# Shaping a nanobody against a YezG family protein

The target is an immunity protein of the YezG family, from Eubacteriales.

Target sequence: MMNDKIYQLIFDAVSDFLPEEWTDLIVYLEHGEEAYSYCFYVKTHGKYIKCFDLNIPEEKLLAAFARIEKKVSTERNKLDKCWSNMTMIIDGNGNMKTDFDYTDLSRGNYHYKKAWKKKYLV

The site combines a helical stretch from Glu58 to Ser73, the strand residues Tyr36 and Tyr38, and a loop from Gly32 to Ala35. The binder is a 116-residue nanobody, numbered sequentially and not by an antibody scheme.

Starting sequence: EVKLVESGGGLVQPGGSLRLSCAASGSVFRMVLMGWYRQTPGKQRDLVADIDIVDGTEYGDSVKGRFTISRDNTKNTVYLQMNSLKPEDTAVYYCYGRDRSLKRYWGQGTQVTVSS

Here is the predicted structure of the unmutated complex.
């Protein structure tokens, strides 16, 4: 079981990037052996915007993701079963939910990401 | 293609100082994160210090106040100034880095020995 404080650390790391008005935050943390794919989507004015489309300097996003990955990898390494993707969902009332996937993504993630977007970016 | 090249380890007496350096060669772009972990035999690698591309830093609890990490933005190089060294600082020190694709890199390691 991952330490409950990790979820607050993830939120704190991205919260400065969020627009003043937002209702939903969906964090995508995909873990591979040597690299990972991190992003988030924020719902504002009724639509989801990907973090890289929020007019944030790319280096600030990458630094934040590197810091998140460092903490997440420490906690993930303590688990009996290592997830390949974690989805963290925060709604406009402050409720938080996490989902874990164990699908093998080492040979590609295109279809996984497509299905993920349909599931979560509602 | 990216290599992390460490230097500056060695033998030093308690209370002494050492300066480690690590250069990321083979990268056109600056590394997003660079720093140092250390390992004693039979134990996991522990964070010593790191610095990110926007100059954020983090230190392991046991080295705060004694060690300082810095970087040269023009050379893709980080430096670890280690002051007030103690025998418990004896370890292999590994340079660690992440490129812009967030791929992980480790150096070969350099031995630091603090002993009379």
């Amino acid at each position: 079981m991952m330490n409950d404080k990790i979820y607050q650390l993830i939120f704190d790391a991205v919260s400065d990037f969020l627009p003043e008005e937002w209702t939903d935050l969906i964090v995508y943390l995909e873990h591979g052996e040597e690299a990972y794919s991190y992003c988030f989507y924020v719902k504002t004015h009724g639509k989801y915007i990907k973090c890289f489309d929020l007019n944030i300097p790319e280096e600030k996003l990458l630094a934040a993701f590197a810091r998140i990955e460092k903490k997440v990898s420490t906690e993930r390494n303590k688990l009996d079963k290592c997830w390949s993707n974690m989805t963290m969902i925060i709604d406009g009332n402050g409720n938080m939910k996490t989902d874990f996937d164990y699908t093998d993504l080492s040979r590609g993630n295109y279809h996984y990401k497509k299905a993920w977007k349909k599931k979560y970016l509602v | 293609e990216v290599k992390l090249v460490e230097s500056g380890g060695g033998l030093v007496q308690p209370g002494g100082s050492l300066r480690l350096s690590c250069a990321a060669s083979g990268s056109v772009f600056r590394m997003v994160l660079m720093g140092w972990y250390r390992q004693t035999p039979g134990k996991q690698r522990d964070l010593v210090a790191d610095i990110d591309i926007v100059d954020g830093t983090e230190y392991g609890d046991s080295v705060k106040g004694r060690f300082t990490i810095s970087r040269d933005n023009t050379k893709n190089t980080v430096y670890l100034q280690m002051n007030s060294l103690k025998p418990e600082d004896t370890a292999v020190y590994y340079c660690y880095g992440r490129d812009r694709s967030l791929k992980r890199y480790w150096g070969q390691g350099t031995q630091v020995t603090v002993s009379s």

All structures and outcomes here are computed, with no experimental check. Each variant is compared with the reference, the best design so far. Replaced residues always belong to the binder.

## Variant 1

What does glutamine in place of Arg104 do?

Prediction: The modelled interaction gets stronger, and this becomes the reference. Arg104, in CDR3, has no stable contact, and glutamine only grazes target Glu34. The gain may come from neighbouring binder Lys103, which now forms a salt bridge with Glu34.

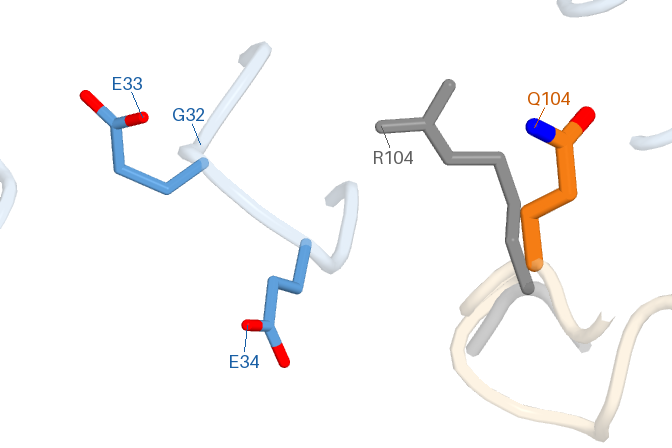
Glutamine in place of Arg104 near target Gly32, Glu33 and Glu34, with the old side chain gray, the new orange and target residues blue. Throughout, dashed lines are the polar contacts of just the one model drawn; the text counts only contacts that most of the models share.

## Variant 2

What about histidine in place of Arg30, isoleucine of Glu58, tyrosine of Arg98 and valine of Leu102?

Prediction: Predicted affinity decreases sharply. No reliable pose emerges. The charged originals form salt bridges along the target helix, while Leu102 nestles against target Tyr36, Tyr38 and Phe65. Any of these replacements could be responsible.

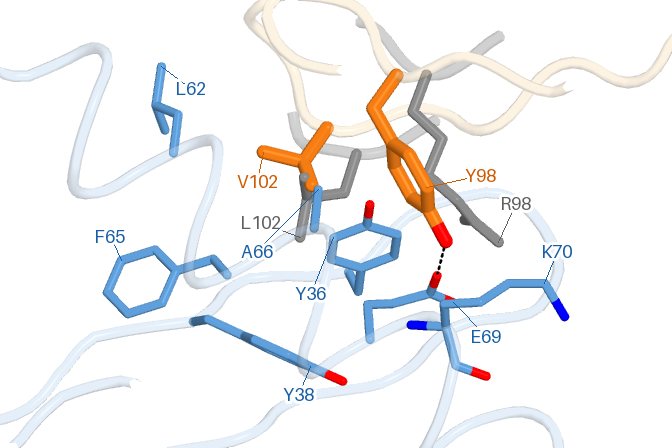
Valine at 102 and tyrosine at 98, with target Tyr36, Phe65 and Glu69.

## Variant 3

Does aspartate in place of Glu58 matter?

Prediction: The variant is expected to be a weaker binder. In CDR2, glutamate pairs with target Arg67, Lys70 and Lys71. Aspartate keeps the charge but pairs only with Lys70, probably because it is shorter.

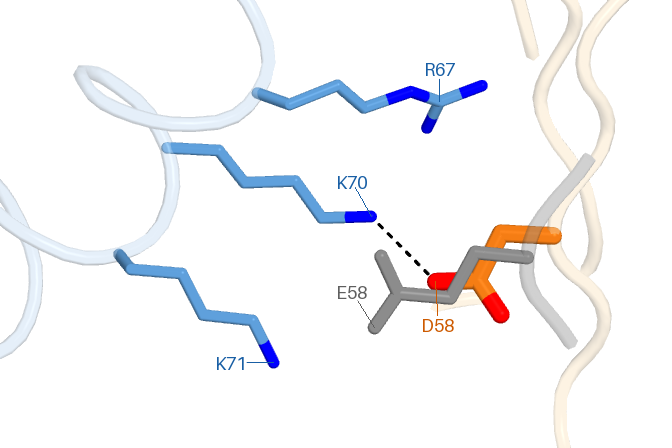
Aspartate at 58, with target Arg67, Lys70 and Lys71.

## Variant 4

What follows from isoleucine in place of both Val28 and Arg98?

Prediction: Predicted affinity increases, and both replacements carry forward. Position 98 trades a salt bridge with target Glu69 for packing against Ala66. Binder Val32, Leu33 and Tyr96 also gain helix contacts. Position 28 makes no lasting contact either way, so closer nonpolar packing around 98 is the likelier explanation.

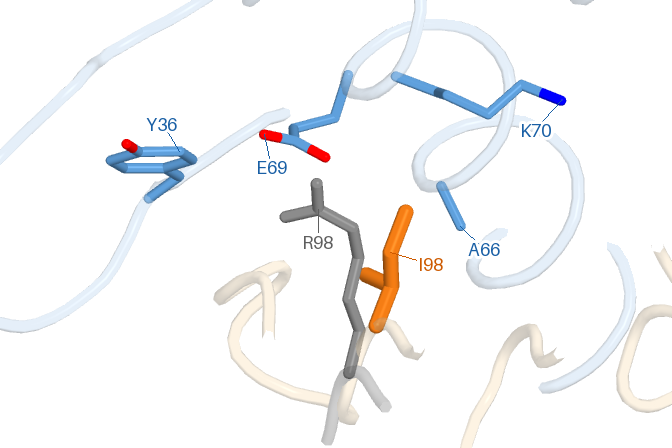
Isoleucine at 98, with target Ala66, Glu69 and Lys70.

## Variant 5

How do leucine in place of Asp50 and tyrosine in place of Glu58 fare?

Prediction: The modelled interaction gets much weaker. The binder has no dependable placement. Both acids pair with target Arg67 and Lys70, so neutral replacements plausibly leave that positive patch poorly matched.

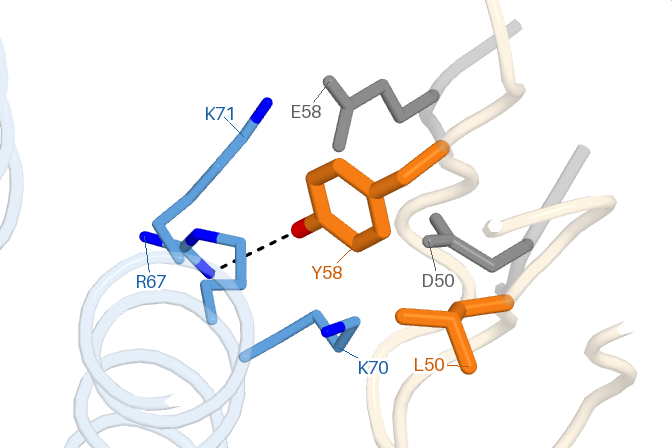
Leucine at 50 and tyrosine at 58, with target Arg67, Lys70 and Lys71.

## Variant 6

What happens with phenylalanine in place of Val32, tyrosine of Asp50, valine of Ile53 and valine of Leu102?

Prediction: A far weaker binder is expected. Its pose is uncertain. The replacements remove an acid facing target Arg67 and Lys70 while reshaping side chains that rest on the helix, and these effects cannot be separated.

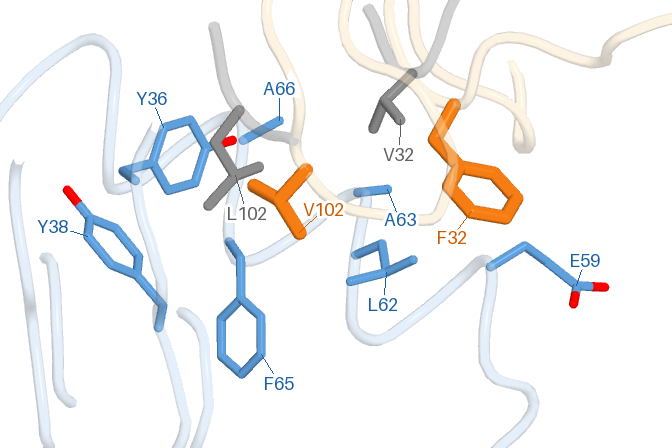
Phenylalanine at 32 and valine at 102, with target Tyr36, Leu62 and Phe65.

## Variant 7

What about histidine in place of Ile53 and tryptophan in place of Leu102?

Prediction: Predicted affinity decreases steeply. No trustworthy pose is found. Ile53 lies against target Glu59, and Leu102 sits between the strand tyrosines and the helix. Rings may fit these spots poorly.

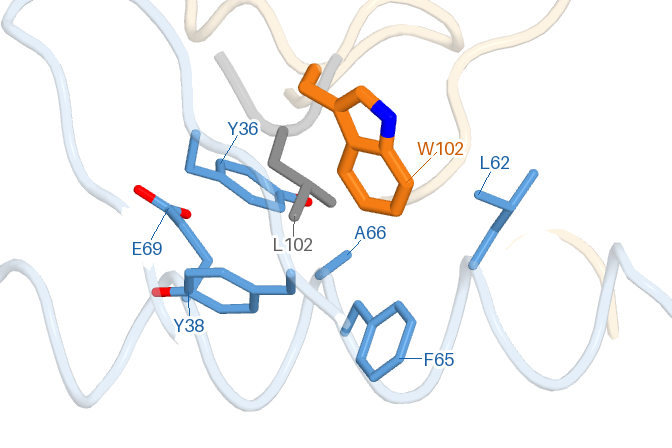
Tryptophan at 102, with target Tyr36, Tyr38 and Phe65.

## Variant 8

What do phenylalanine in place of Leu102 and asparagine in place of Gln104 do?

Prediction: The modelled interaction gets far weaker. Phenylalanine keeps target Tyr36 and Phe65 and reaches Leu62, but loses Tyr38 and Ala66. Asparagine preserves the hydrogen bond that Gln104 now makes to target Glu69 and adds a backbone bond to Glu34. Altered packing at 102 seems the likelier cause.

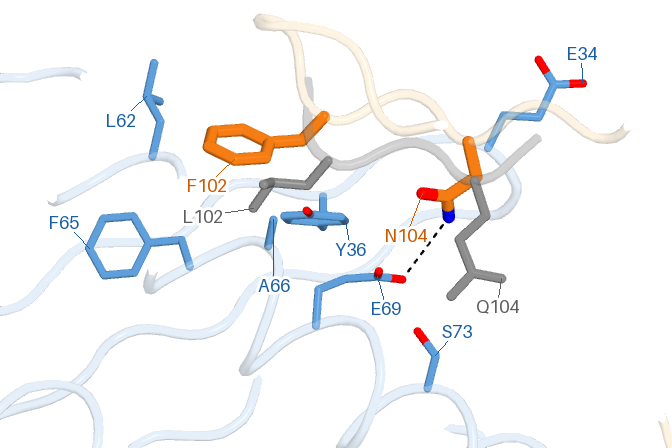
Phenylalanine at 102 and asparagine at 104, with target Tyr36, Phe65 and Glu69.

## Variant 9

How do glutamine in place of Ile51 and arginine in place of Leu102 fare?

Prediction: This is expected to be a much weaker binder. The pose is unresolved. Ile51 only brushes target Arg67, whereas a charge at 102 probably suits its largely nonpolar surroundings badly.

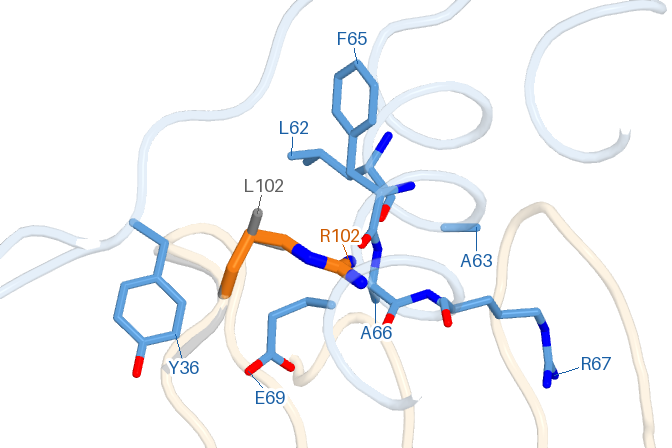
Arginine at 102, laid onto the reference pose, with target Tyr36, Phe65 and Ala66.

## Variant 10

What comes of glutamate in place of Leu33, aspartate of Ile53, tyrosine of Ser101 and valine of Leu102?

Prediction: Predicted affinity decreases greatly. No convincing arrangement appears. Acids replace side chains resting on target Ala66, Arg67 and Glu59, and aspartate might be repelled by Glu59. The changes at 101 and 102 could also contribute.

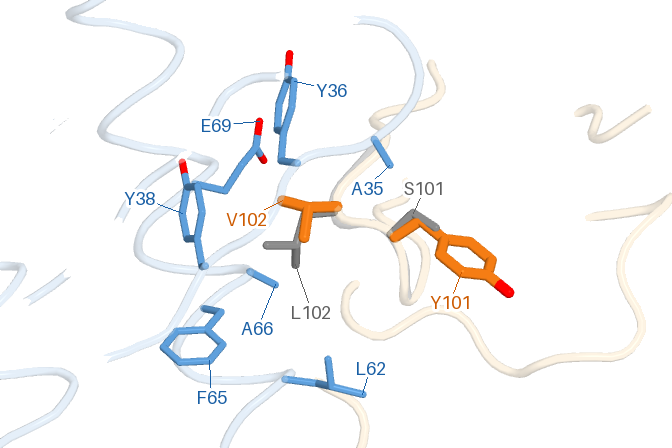
Tyrosine at 101 and valine at 102, laid onto the reference pose, with target Ala35, Tyr36 and Phe65.

## Variant 11

What about proline in place of Arg30 and asparagine in place of Gln104?

Prediction: Predicted affinity is about unchanged, and the reference stays. The CDR1 salt bridge to target Glu59 disappears, asparagine still hydrogen-bonds to Glu69, and binder Leu33 and Ile98 gain contact with Lys70. The bridge appears dispensable, and tolerance of asparagine here further implicates phenylalanine in variant 8.

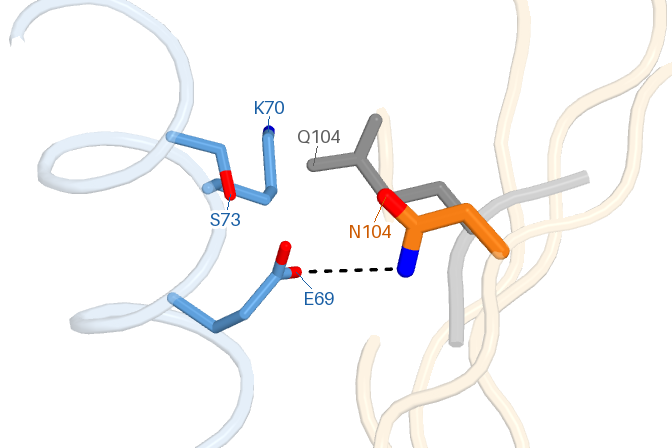
Asparagine at 104, with target Glu69, Lys70 and Ser73.

## Variant 12

What follows from glutamine in place of Tyr96 and leucine in place of Ile98?

Prediction: The modelled interaction gets weaker. Leucine still meets target Ala66, but glutamine scarcely reaches Lys70, against which tyrosine packs. Binder Glu58 also loses its bridge to Lys70. New contacts from binder Leu33 and Tyr37 to that lysine apparently do not compensate.

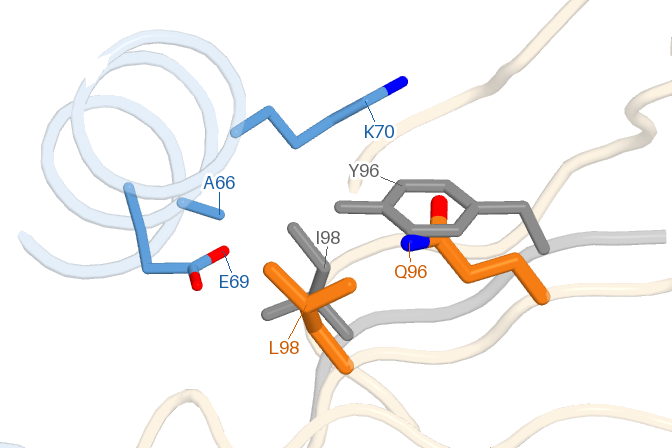
Glutamine at 96 and leucine at 98, with target Ala66, Glu69 and Lys70.

## Variant 13

Does tyrosine in place of Arg100 matter?

Prediction: The modelled interaction stays about as strong, so the reference is kept. A salt bridge with the target's Glu58 gives way to packing against its Leu62, seemingly an even trade.

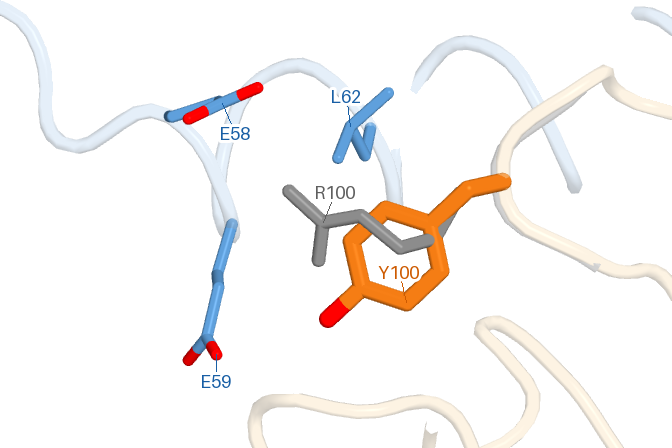
Tyrosine at 100, with target Glu58, Glu59 and Leu62.

## Variant 14

What happens with proline in place of Asp50, phenylalanine of Asp52, histidine of Ser101 and glycine of Leu102?

Prediction: A much weaker binder is expected. Its position cannot be established. Both aspartates pair with target Arg67, and glycine has no side chain to set against Phe65, so charge pairing and packing probably both suffer.

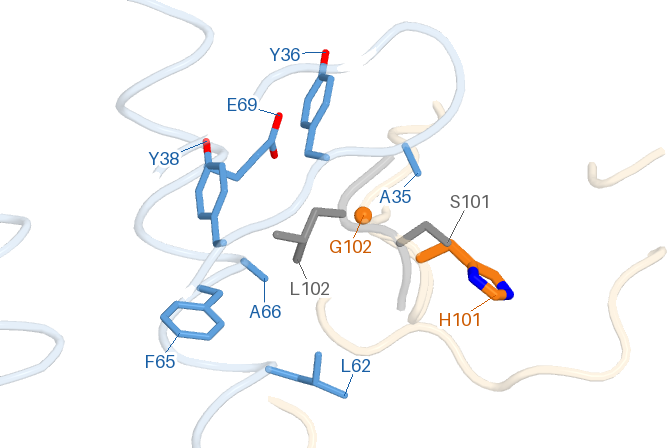
Histidine at 101 and glycine at 102, laid onto the reference pose, with target Ala35, Tyr36 and Phe65.

## Variant 15

What about threonine in place of Val32, isoleucine of Leu33, threonine of Asp50 and tyrosine of Ser101?

Prediction: Predicted affinity decreases markedly. Positions 32 and 33 keep their helix contacts. Position 101 keeps its backbone hydrogen bond with target Tyr36 but leaves Ala35. Thr50 offers only a hydrogen bond to target Arg67, replacing salt bridges to Arg67 and Lys70, which makes the lost charge a plausible cause.

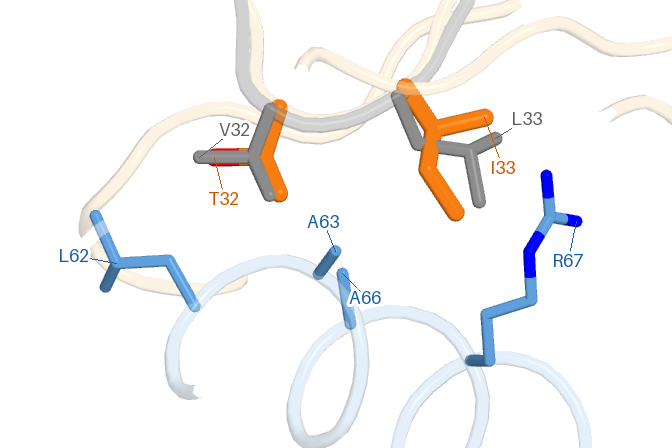
Threonine at 32 and isoleucine at 33, with target Leu62, Ala66 and Arg67.

## Variant 16

How do histidine in place of Ile53, lysine of Val54, valine of Arg100 and histidine of Gln104 fare?

Prediction: The modelled interaction gets much weaker. No pose is credible. Ile53 and Val54 rest on target Glu59, and Val54 also on Lys60, which might repel a lysine. The original contacts of 100 and 104 with target Glu58 and Glu69 are also at stake.

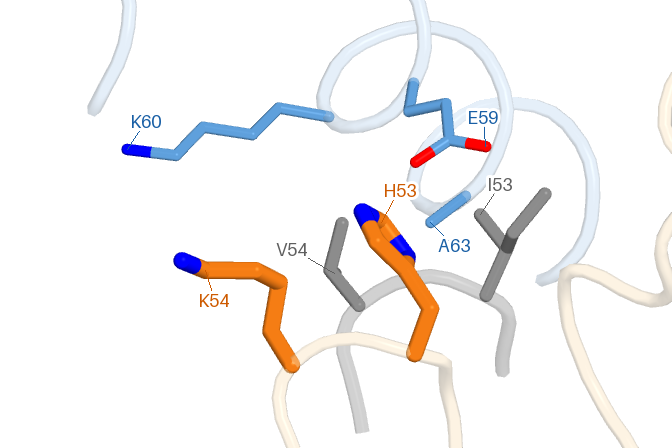
Histidine at 53 and lysine at 54, with target Glu59, Lys60 and Ala63.

## Variant 17

What comes of leucine in place of Val32, valine of Ile51, aspartate of Glu58 and arginine of Ser101?

Prediction: Predicted affinity increases, making this the reference. Arg101 keeps serine's contacts with target Ala35 and Tyr36 and adds a hydrogen bond to the Glu34 backbone. Leu32 still covers target Leu62 and Ala66, while Val51 and Asp58 only graze Arg67. Binder Ile98 gains contact with Lys70, and Leu33 loses its helix packing. Since aspartate alone is unfavorable in variant 3, the other replacements presumably offset it, though none is isolated.

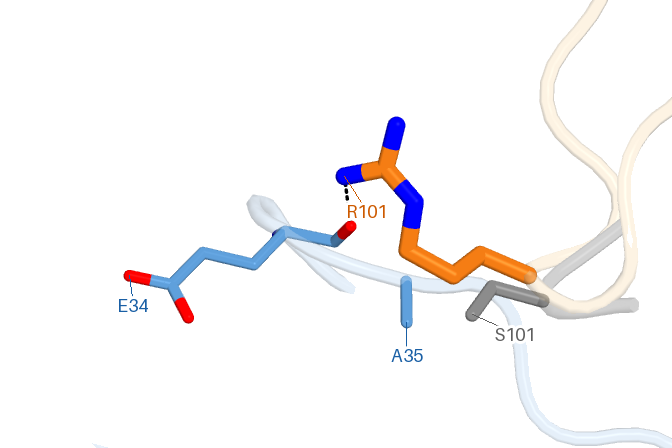
Arginine at 101, with target Glu34 and Ala35.

## What this target wants

Variant 17 is the best overall, combining its replacements with Ile28, Ile98 and Gln104. It has a confidently modelled interface and is expected to be a far stronger binder than the start.

Final sequence: EVKLVESGGGLVQPGGSLRLSCAASGSIFRMLLMGWYRQTPGKQRDLVADVDIVDGTDYGDSVKGRFTISRDNTKNTVYLQMNSLKPEDTAVYYCYGIDRRLKQYWGQGTQVTVSS

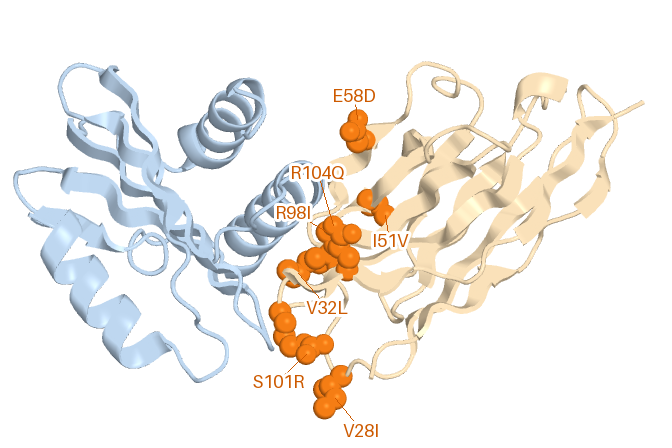
The final complex, target pale blue and binder pale orange, with side chains that differ from the start as orange spheres.

The predictions favor acids at binder positions 50 and 52, facing target Arg67 and Lys70, and leucine at 102 against target Tyr36, Tyr38 and Phe65. Along the helix they favor aliphatic side chains at binder 32, 53, 54 and 98, with tyrosine at 96. Arginine at 101 suits the target loop, and a neutral amide at 104 suits target Glu69. The salt bridges from binder 30 and 100 look replaceable.

The predictions argue against removing the charge of binder Asp50 or replacing Ile53 or Leu102. Every variant that does so fares far worse, although each also carries other replacements.